Minibinder substitutions against Minus agglutinin from Archangiaceae

Target, Minus agglutinin: MVDPNAQKQEESEAKPESSGSNRGPPAPLTLERRRPECEPRPVSHLGGDALHDWCADTFPPNYYPGKDVLVDGKRFDALQVGAPVLWEIKTDRFDTYTPFLRNRVISDQVEELRREREIAVACGYGFVVGVSSAAHRTVLLNEEPLLEIVLTGC
Starting minibinder: MLEERFEEILEIFKERFKEVKEELVEMSEEDPEFVLENMVAEAKLFFEYYINQKLGKDQMGDLSEEDREEIMEMLREKFNELLEEFIEEELER

Co-folded model of the target and the binder:
């Protein structure tokens, strides 16, 4: 029996969220049934790749500019503004990779993305991958058709 | 302790280096046009990705940016040492 914290009347839909002061972090829409570990926790971007970080802040766009989001111990690049969607941003210039590099990078990325998607979905989030090139998108989808992948132009 | 963290990460790095080295040697044995220059170029490209993206995310996410950069620089130095050893081994074969 799942007993959500039904006493969270603060989630009572009666609160008018029409105000422009909707500055708090977006909670998953079903927070009352969310395990505590699934609450989004902003943490600073890892740094070291300014293009990646800019893309992660701009394209979704990121609800926490300058920050990654921890969900269930896993780091995601962004939480989308206005929707419970977690993002992973890849800025690889994949179309310029040699075949050797492509194969090893794809293997690593597919393993990571499957795990991230499982965690996101289990916590009630959508999961979207942003990539820079159509070739990158195609190869990832061939390996894992369940991924949702968009072209960012970053 | 940063030194202990580095030693743990270095062990993971060395295992991956050995795997990639064996793959490159196998490719060179199967393709006469895949020579040492190609193996060195591929190793450099892969380990730039591996240090900066894979290990940084997988093993250093809880570290400060300063500590991550320090460990990454030590790994780059170790990579150069291992790569030089690889080149010498291949020239002797």
């Amino acid at each position: 029996m799942v007993d959500p914290n039904a006493q969270k009347q603060e989630e009572s839909e009666a609160k008018p969220e029409s105000s422009g002061s909707n500055r708090g972090p977006p909670a998953p829409l079903t927070l009352e049934r969310r395990r505590p570990e699934c609450e989004p926790r902003p943490v600073s971007h890892l740094g070291g790749d300014a293009l990646h970080d800019w893309c992660a802040d701009t394209f979704p766009p990121n609800y926490y500019p300058g920050k990654d989001v921890l969900v269930d111990g896993k780091r995601f690049d962004a939480l989308q503004v206005g929707a419970p969607v977690l993002w992973e941003i890849k800025t690889d210039r994949f179309d310029t990779y040699t075949p050797f590099l492509r194969n090893r990078v794809i293997s690593d990325q597919v393993e990571e993305l499957r795990r991230e998607r499982e965690i996101a979905v289990a916590c009630g989030y959508g999961f979207v991958v942003g990539v820079s090139s159509a070739a990158h998108r195609t190869v990832l989808l061939n390996e894992e058709p369940l991924l949702e992948i968009v072209l960012t132009g970053c | 302790m940063l030194e202990e963290r580095f030693e743990e990460i270095l062990e993971i790095f060395k295992e991956r280096f050995k795997e990639v080295k064996e793959e490159l040697v196998e490719m060179s044995e199967e393709d006469p046009e895949f020579v040492l220059e190609n193996m060195v170029a591929e190793a450099k490209l892969f380990f730039e990705y591996y240090i900066n993206q894979k290990l940084g995310k997988d093993q250093m996410g809880d570290l400060s940016e300063e500590d991550r950069e320090e460990i990454m620089e030590m790994l780059r130095e170790k990579f150069n040492e291992l790569l030089e050893e690889f080149i010498e081994e291949e020239l002797e074969r």

Every structure and effect described here is what a structure prediction model expects, not a measurement, and real binding may differ.

1. The first variant carried E42A, in the binder's helix 2. By the model it was far less likely to bind than the starting design, which remained the template. Glu42 had hydrogen-bonded to the target's Thr98 and packed against Thr98 and Phe100. Alanine has no polar group to replace that bond, which probably matters here, although the model could not place residue 42 with confidence in the variant.

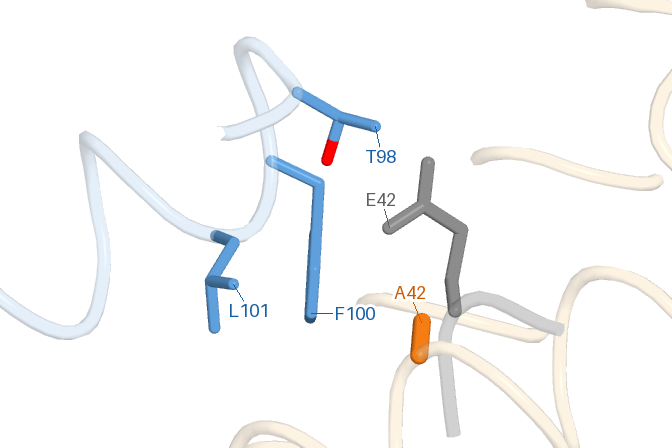
Close-up of E42A, with the old side chain in gray, the new one in orange and the target's Thr98, Phe100 and Leu101 in blue. In every panel, a dashed line is a polar contact in that particular model; only those that persist from model to model count as bonds in the text.

2. Next came Q53E/E65I, one substitution in helix 2 and one in helix 3. The pair was less likely to bind, by the model, and was not kept. Gln53 had only grazed the target's Asp92, whereas Glu53 sat near Asp49, where two negative charges should repel. Ile65 kept a light touch on Leu46 but lost those that Glu65 had made to Gly47 and Gly48. The binder's Tyr49 also lost its hydrogen bond to the target's Asp108. The two changes were made together, so their effects cannot be separated.

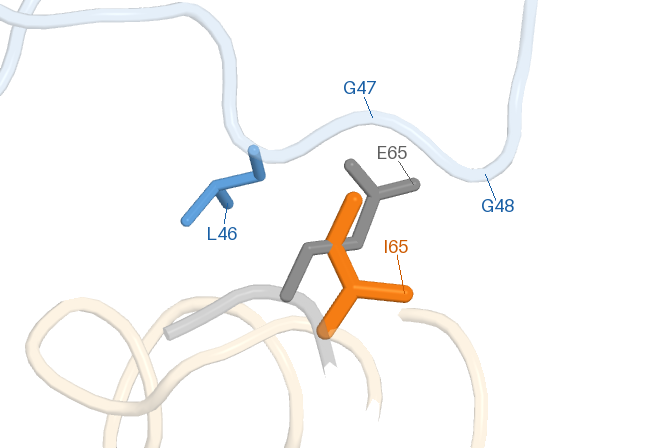
Close-up of E65I, with the target's Leu46, Gly47 and Gly48.

3. L45T changed a helix 2 residue lying beside the target's Thr98 and Leu101. The model rated this variant far less likely to bind, and the template stayed as it was. Leu45 had made only slight contact with both target residues; Thr45 packed more firmly on Leu101 but no longer reached Thr98. These contacts do not account for so large a drop. Threonine is smaller and more polar than leucine, which may suit this position poorly.

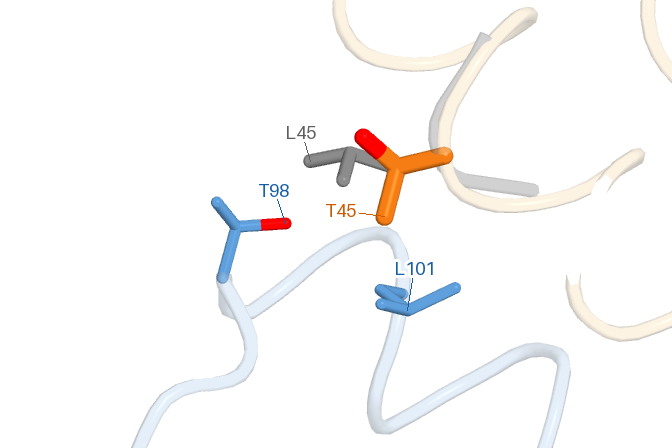
Close-up of L45T, with the target's Thr98 and Leu101.

4. Y49F removed a single hydroxyl group from helix 2. The result was a variant far less likely to bind, by the model, so Tyr49 was retained. In the template, Tyr49 packed on the target's Val105 and Asp108 and hydrogen-bonded to Asp108. Phe49 kept only the packing on Val105. Elsewhere, the binder's Lys57 gave up its salt bridges to Glu112 and Glu116 and formed one with Asp77, while the binder's Asp58 paired with Lys74. A likely reason for the drop is that phenylalanine offers no polar group to the charged Asp108.

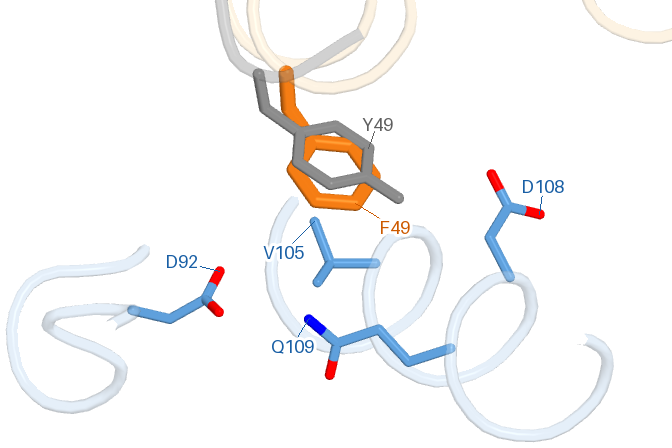
Close-up of Y49F, with the target's Asp92, Val105, Asp108 and Gln109.

5. L45R/E65D combined a helix 2 substitution with one in helix 3. Binding was again predicted to be far less likely, and neither change was carried forward. Arg45 gained a hydrogen bond to the backbone of the target's Thr96 and packed on Leu101, while Asp65 kept just a light contact with Leu46. Lys57 added a salt bridge to Asp77. On paper the variant gained contacts, so they do not explain the result; placing a charge where leucine had been may carry a cost that they do not show.

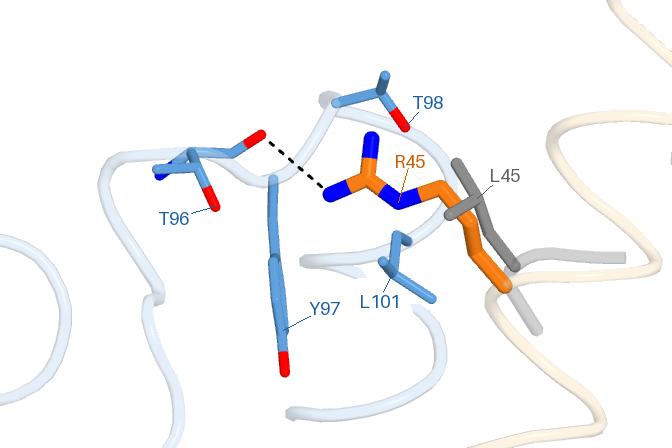
Close-up of L45R, with the target's Thr96, Tyr97, Thr98 and Leu101.

6. E65N tested helix 3 on its own. This variant was less likely to bind, by the model, and the template did not change. Glu65 had lightly touched the target's Leu46, Gly47 and Gly48; Asn65 instead hydrogen-bonded to the backbone of His45. Around it, Lys57 exchanged its salt bridges with Glu112 and Glu116 for one with Asp77, Asp58 paired with Lys74, and Tyr49 lost its hydrogen bond to Asp108. The new bond at residue 65 perhaps did not repay the loss of charge pairing at Lys57.

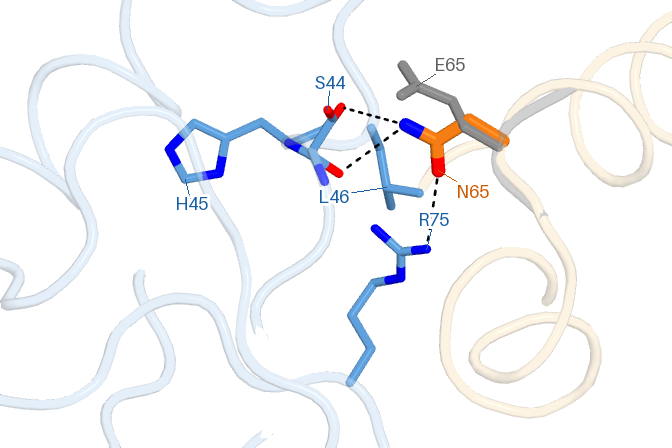
Close-up of E65N, with the old binder laid onto the new pose and the target's Ser44, His45, Leu46 and Arg75.

7. F46Y added a hydroxyl group to an aromatic residue in the middle of helix 2. By the model the variant was more likely to bind, and it became the new template. Phe46 had packed on the target's Leu101 and Arg104; Tyr46 did the same and also hydrogen-bonded to Asp108. Tyr49 lost its own hydrogen bond to that aspartate. In helix 1, Glu19 gained a salt bridge with Arg104 and Val20 packed on it, though Arg16 came close to the same positive charge. Tyrosine probably suits this site because it is aromatic and polar at once.

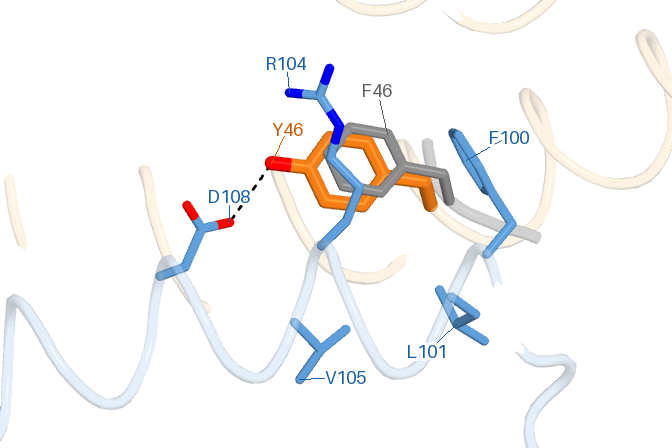
Close-up of F46Y, with the target's Phe100, Leu101, Arg104, Val105 and Asp108.

8. L24I exchanged one greasy side chain for another in helix 1. The model nevertheless found it less likely to bind than the F46Y template, which was kept. Both Leu24 and Ile24 packed on the target's Phe100. The variant even gained packing from the binder's Met39 on Phe100 and a hydrogen bond from Lys57 to the backbone of Arg75. Nothing in these contacts explains the decline. The difference in side-chain shape may matter, but that is a guess.

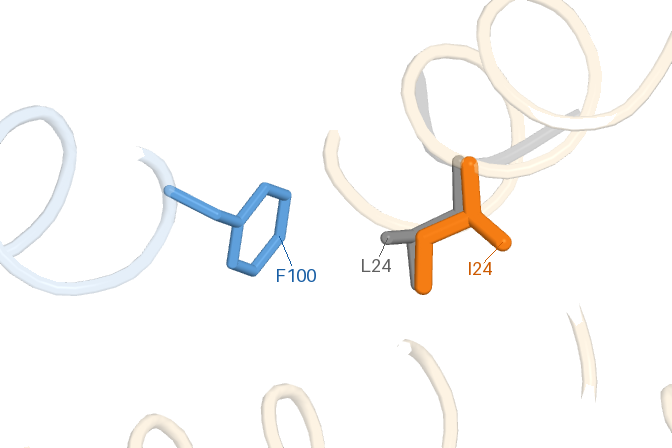
Close-up of L24I, with the target's Phe100.

9. Q53K/Q59E altered two positions in helix 2. Together they made a design more likely to bind, by the model, and both were carried forward alongside Tyr46. Gln53 had barely met the target's Asp92, whereas Lys53 formed a salt bridge with Asp49. Residue 59 had no steady contact with the target before or after the change. The new pairing of opposite charges is a plausible source of the gain, but a contribution from Glu59 cannot be excluded, since neither substitution was tried alone.

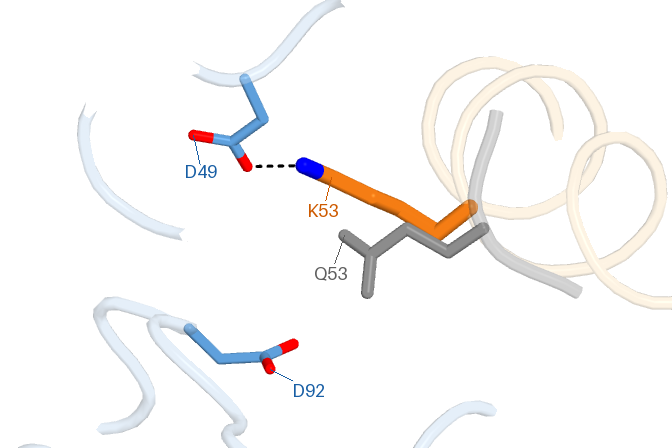
Close-up of Q53K, with the target's Asp49 and Asp92.

10. M27L/E65K paired a helix 1 substitution with one in helix 3. The model saw no real difference in the likelihood of binding, and the template stayed in place. Leu27 packed on the target's Phe100 just as Met27 had, one nonpolar side chain standing in for another. Lys65 made no steady contact, giving up the light touches of Glu65, and Val20 no longer packed on Arg104. These losses appear to have mattered little, or to have been offset.

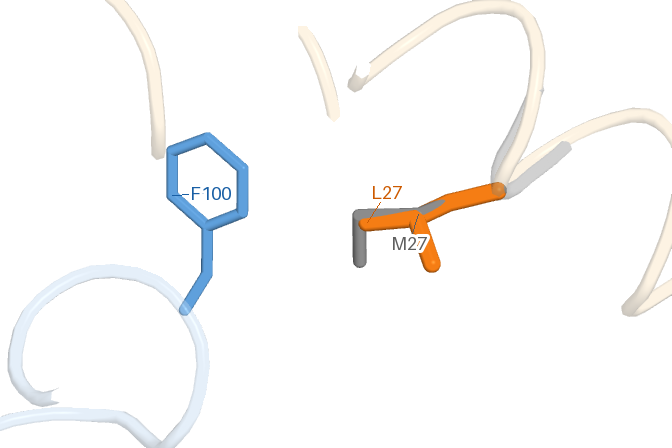
Close-up of M27L, with the target's Phe100.

11. E23Y/K57H changed a charged residue in helix 1 and another in helix 2. This variant was far less likely to bind, by the model, and both original residues were retained. Tyr23 still packed on the target's Phe100 but lost the salt bridge of Glu23 with Arg104. His57 kept its packing on Leu46, while all three salt bridges of Lys57, to Glu88, Glu112 and Glu116, disappeared. Glu19 and Val20 also lost contacts in helix 1. The loss of opposite-charge pairs fits the outcome, but the pair does not show which substitution did more harm.

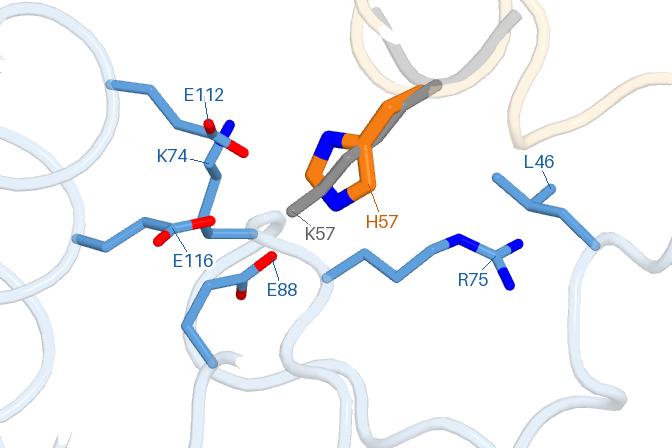
Close-up of K57H, with the target's Leu46, Lys74, Arg75, Glu88, Glu112 and Glu116.

12. E42R reversed the charge at residue 42. The variant came out far less likely to bind, by the model, leaving the template as it was. Arg42 still packed on the target's Phe100 but lost both the hydrogen bond to Thr98 and the packing there. Some contacts appeared elsewhere: Tyr46 packed on Asp108, Lys54 hydrogen-bonded to the backbone of Asp108, and Lys57 paired with Asp77 while losing Glu116. They did not make up the difference, perhaps because the polar link to Thr98 was gone.

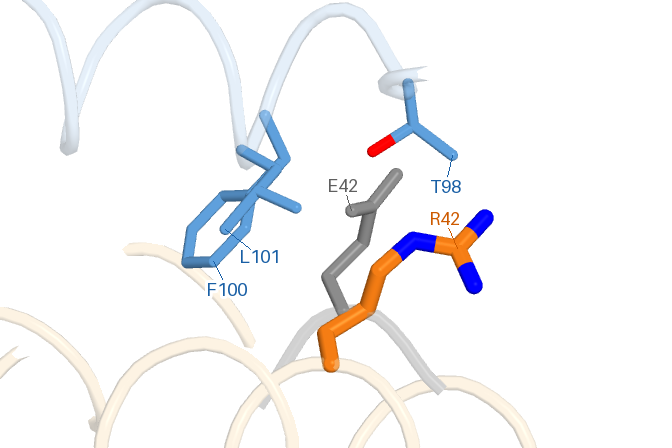
Close-up of E42R, with the target's Thr98, Phe100 and Leu101.

13. E42K/K57L replaced two charged residues of helix 2. The model considered the double variant far less likely to bind, and it was set aside. In the template, Glu42 held Thr98 and Phe100, while Lys57 packed on Leu46 and paired with the target's three glutamates. Neither new side chain was placed with confidence, so its contacts cannot be read. Leucine carries no charge to offer those glutamates, which may be part of the problem, but the share of each substitution is unknown.

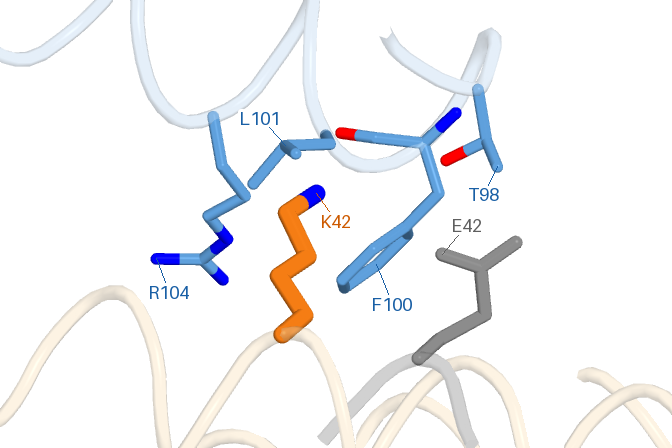
Close-up of E42K, with the variant laid onto the earlier design's pose and the target's Thr98, Phe100, Leu101 and Arg104.

14. E42I put a purely nonpolar side chain at residue 42. Its predicted chance of binding was far lower than the template's, so Glu42 stayed. Ile42 packed on the target's Phe100, but the hydrogen bond to Thr98 and the packing on it were lost, and Val20 no longer packed on Arg104. Isoleucine can meet an aromatic ring but cannot form a side-chain hydrogen bond, a likely reason for the drop.

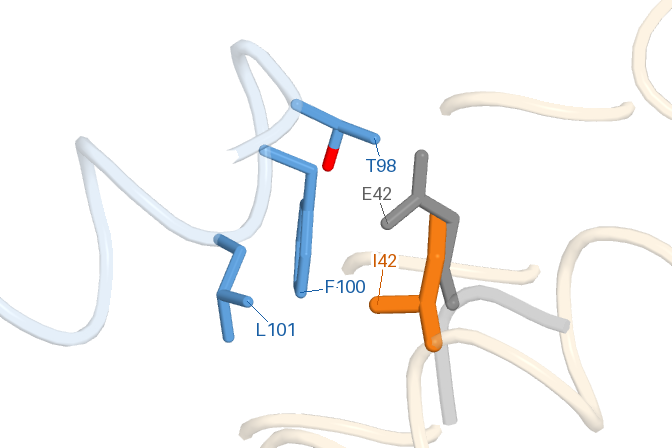
Close-up of E42I, with the target's Thr98, Phe100 and Leu101.

15. E42H tried a polar ring at the same place. Once more the variant was far less likely to bind, by the model, and the template was unchanged. His42 packed on Phe100 without contacting Thr98, and Val20 lost its packing on Phe100. Histidine is able to hydrogen-bond, yet none to Thr98 was predicted, so being polar was apparently not enough to replace glutamate.

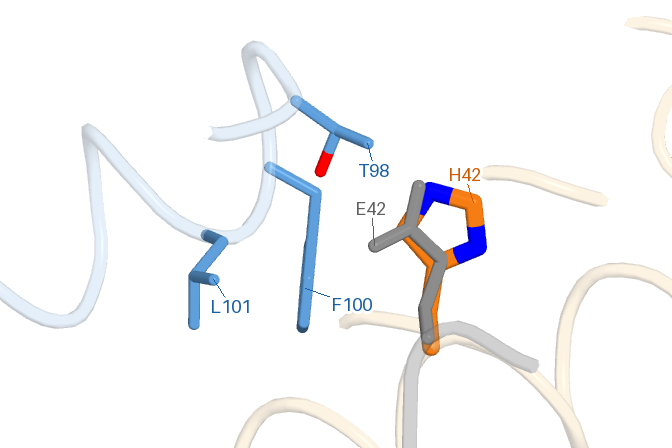
Close-up of E42H, with the target's Thr98, Phe100 and Leu101.

16. E23L substituted a nonpolar residue for a charged one in helix 1. By the model it was about as likely to bind as the template, which was retained. Glu23 had packed on the target's Phe100 and paired with Arg104; Leu23 packed on Arg104 instead. Glu19 lost its salt bridge to Arg104 and Val20 its packing there, but Arg16 also moved out of the range of that like charge. Relief from this repulsion may have balanced some of the losses.

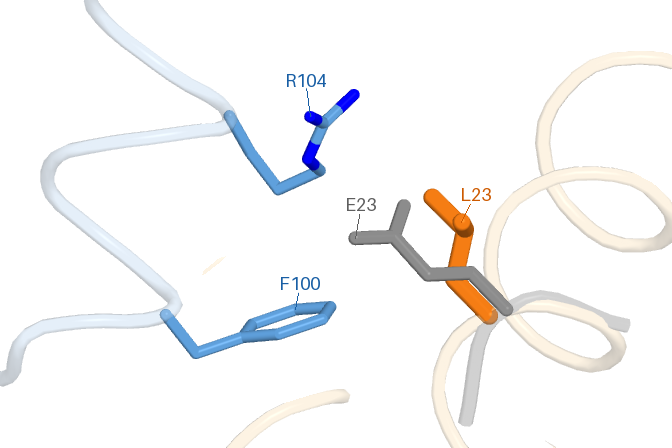
Close-up of E23L, with the target's Phe100 and Arg104.

17. E19D shortened an acidic side chain in helix 1. The predicted likelihood of binding was essentially unchanged, and Glu19 was kept. Glu19 had formed a salt bridge with the target's Arg104. Asp19 formed one too, and its backbone added a hydrogen bond to the same arginine. Keeping the negative charge probably explains why so little changed.

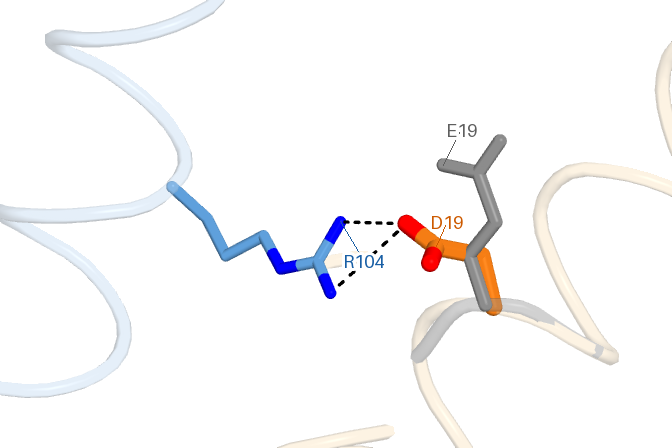
Close-up of E19D, with the target's Arg104.

18. K57W/R68W placed tryptophan in helix 2 and helix 3. The model judged the variant far less likely to bind, and neither substitution was kept. Trp57 packed widely, on Leu46, Arg75, Phe76, Asp77, Glu88 and Glu112, and hydrogen-bonded to Glu88, Glu112 and Glu116. Arg68 had packed on Leu46 and hydrogen-bonded to its backbone; Trp68 made no steady contact. Lys53 also lost its salt bridge with Asp49. Tryptophan brings no positive charge to the glutamates, which may outweigh its added packing, though the loss of Arg68 could equally have contributed.

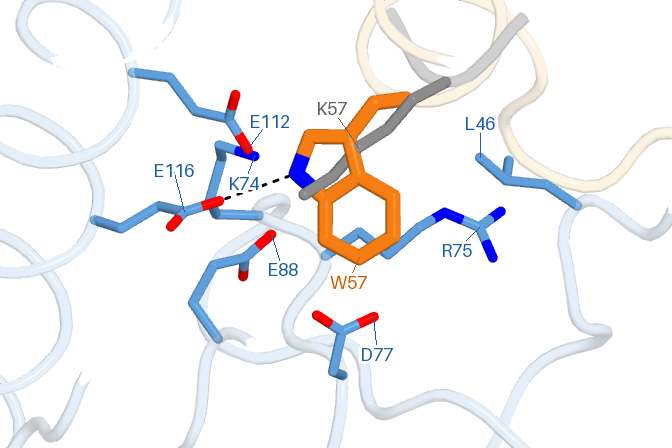
Close-up of K57W, with the target's Leu46, Lys74, Arg75, Asp77, Glu88, Glu112 and Glu116.

The best design by the model therefore carried F46Y, Q53K and Q59E, and was predicted to be far more likely to bind than the starting minibinder.

Final minibinder: MLEERFEEILEIFKERFKEVKEELVEMSEEDPEFVLENMVAEAKLYFEYYINKKLGKDEMGDLSEEDREEIMEMLREKFNELLEEFIEEELER

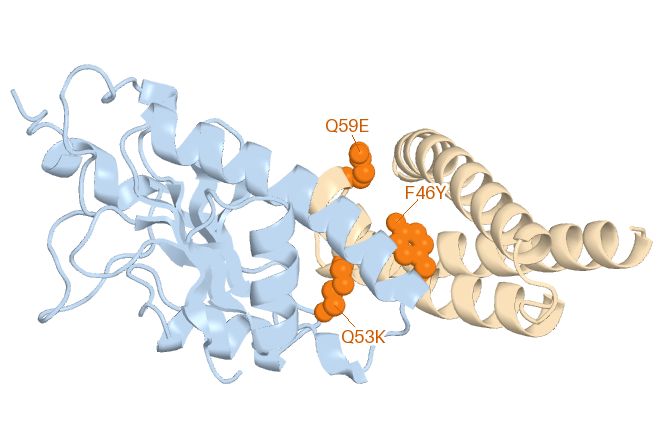
The whole final complex, with the target in pale blue, the binder in pale orange and the side chains that differ from the start as orange spheres.

What this target wants from a binder, as far as these predictions go, is a helix 2 with specific polar and charged groups, supported by a nonpolar face on helix 1. The clearest demand is glutamate at residue 42, beside the target's Thr98 and Phe100. Alanine, arginine, isoleucine and histidine each fared far worse there, as did lysine in a pair. Packing on Phe100 alone did not suffice.

Residues 46 and 49 favor tyrosine, which combines an aromatic ring with a hydroxyl group near Asp108. Leucine is favored at residue 45, although its contacts do not show why. At residue 57, lysine faces Glu88, Glu112 and Glu116. Histidine, leucine and tryptophan all did badly there, but always alongside another substitution, so the case for a positive charge is strong rather than proven. Lysine at residue 53, near Asp49, also looks favorable, with the reservation that it arrived together with Q59E.

On helix 1, nonpolar residues at 20, 24 and 27 surround Phe100. Leucine was preferred to isoleucine at 24, while leucine at 27 was tolerated in a pair. An acidic residue at 19 suits Arg104, and residue 23 accepted leucine without a predicted cost. In helix 3, Asn65 was unfavorable, while Lys65 was tolerated alongside M27L; Arg68 holds Leu46 but was never tested alone.

The predictions advise against giving up the Thr98 contact, removing the hydroxyl group at 49, or trading the positive charge at 57 for bulk. They also caution against placing negative charge near Asp49, though that was seen only in a pair.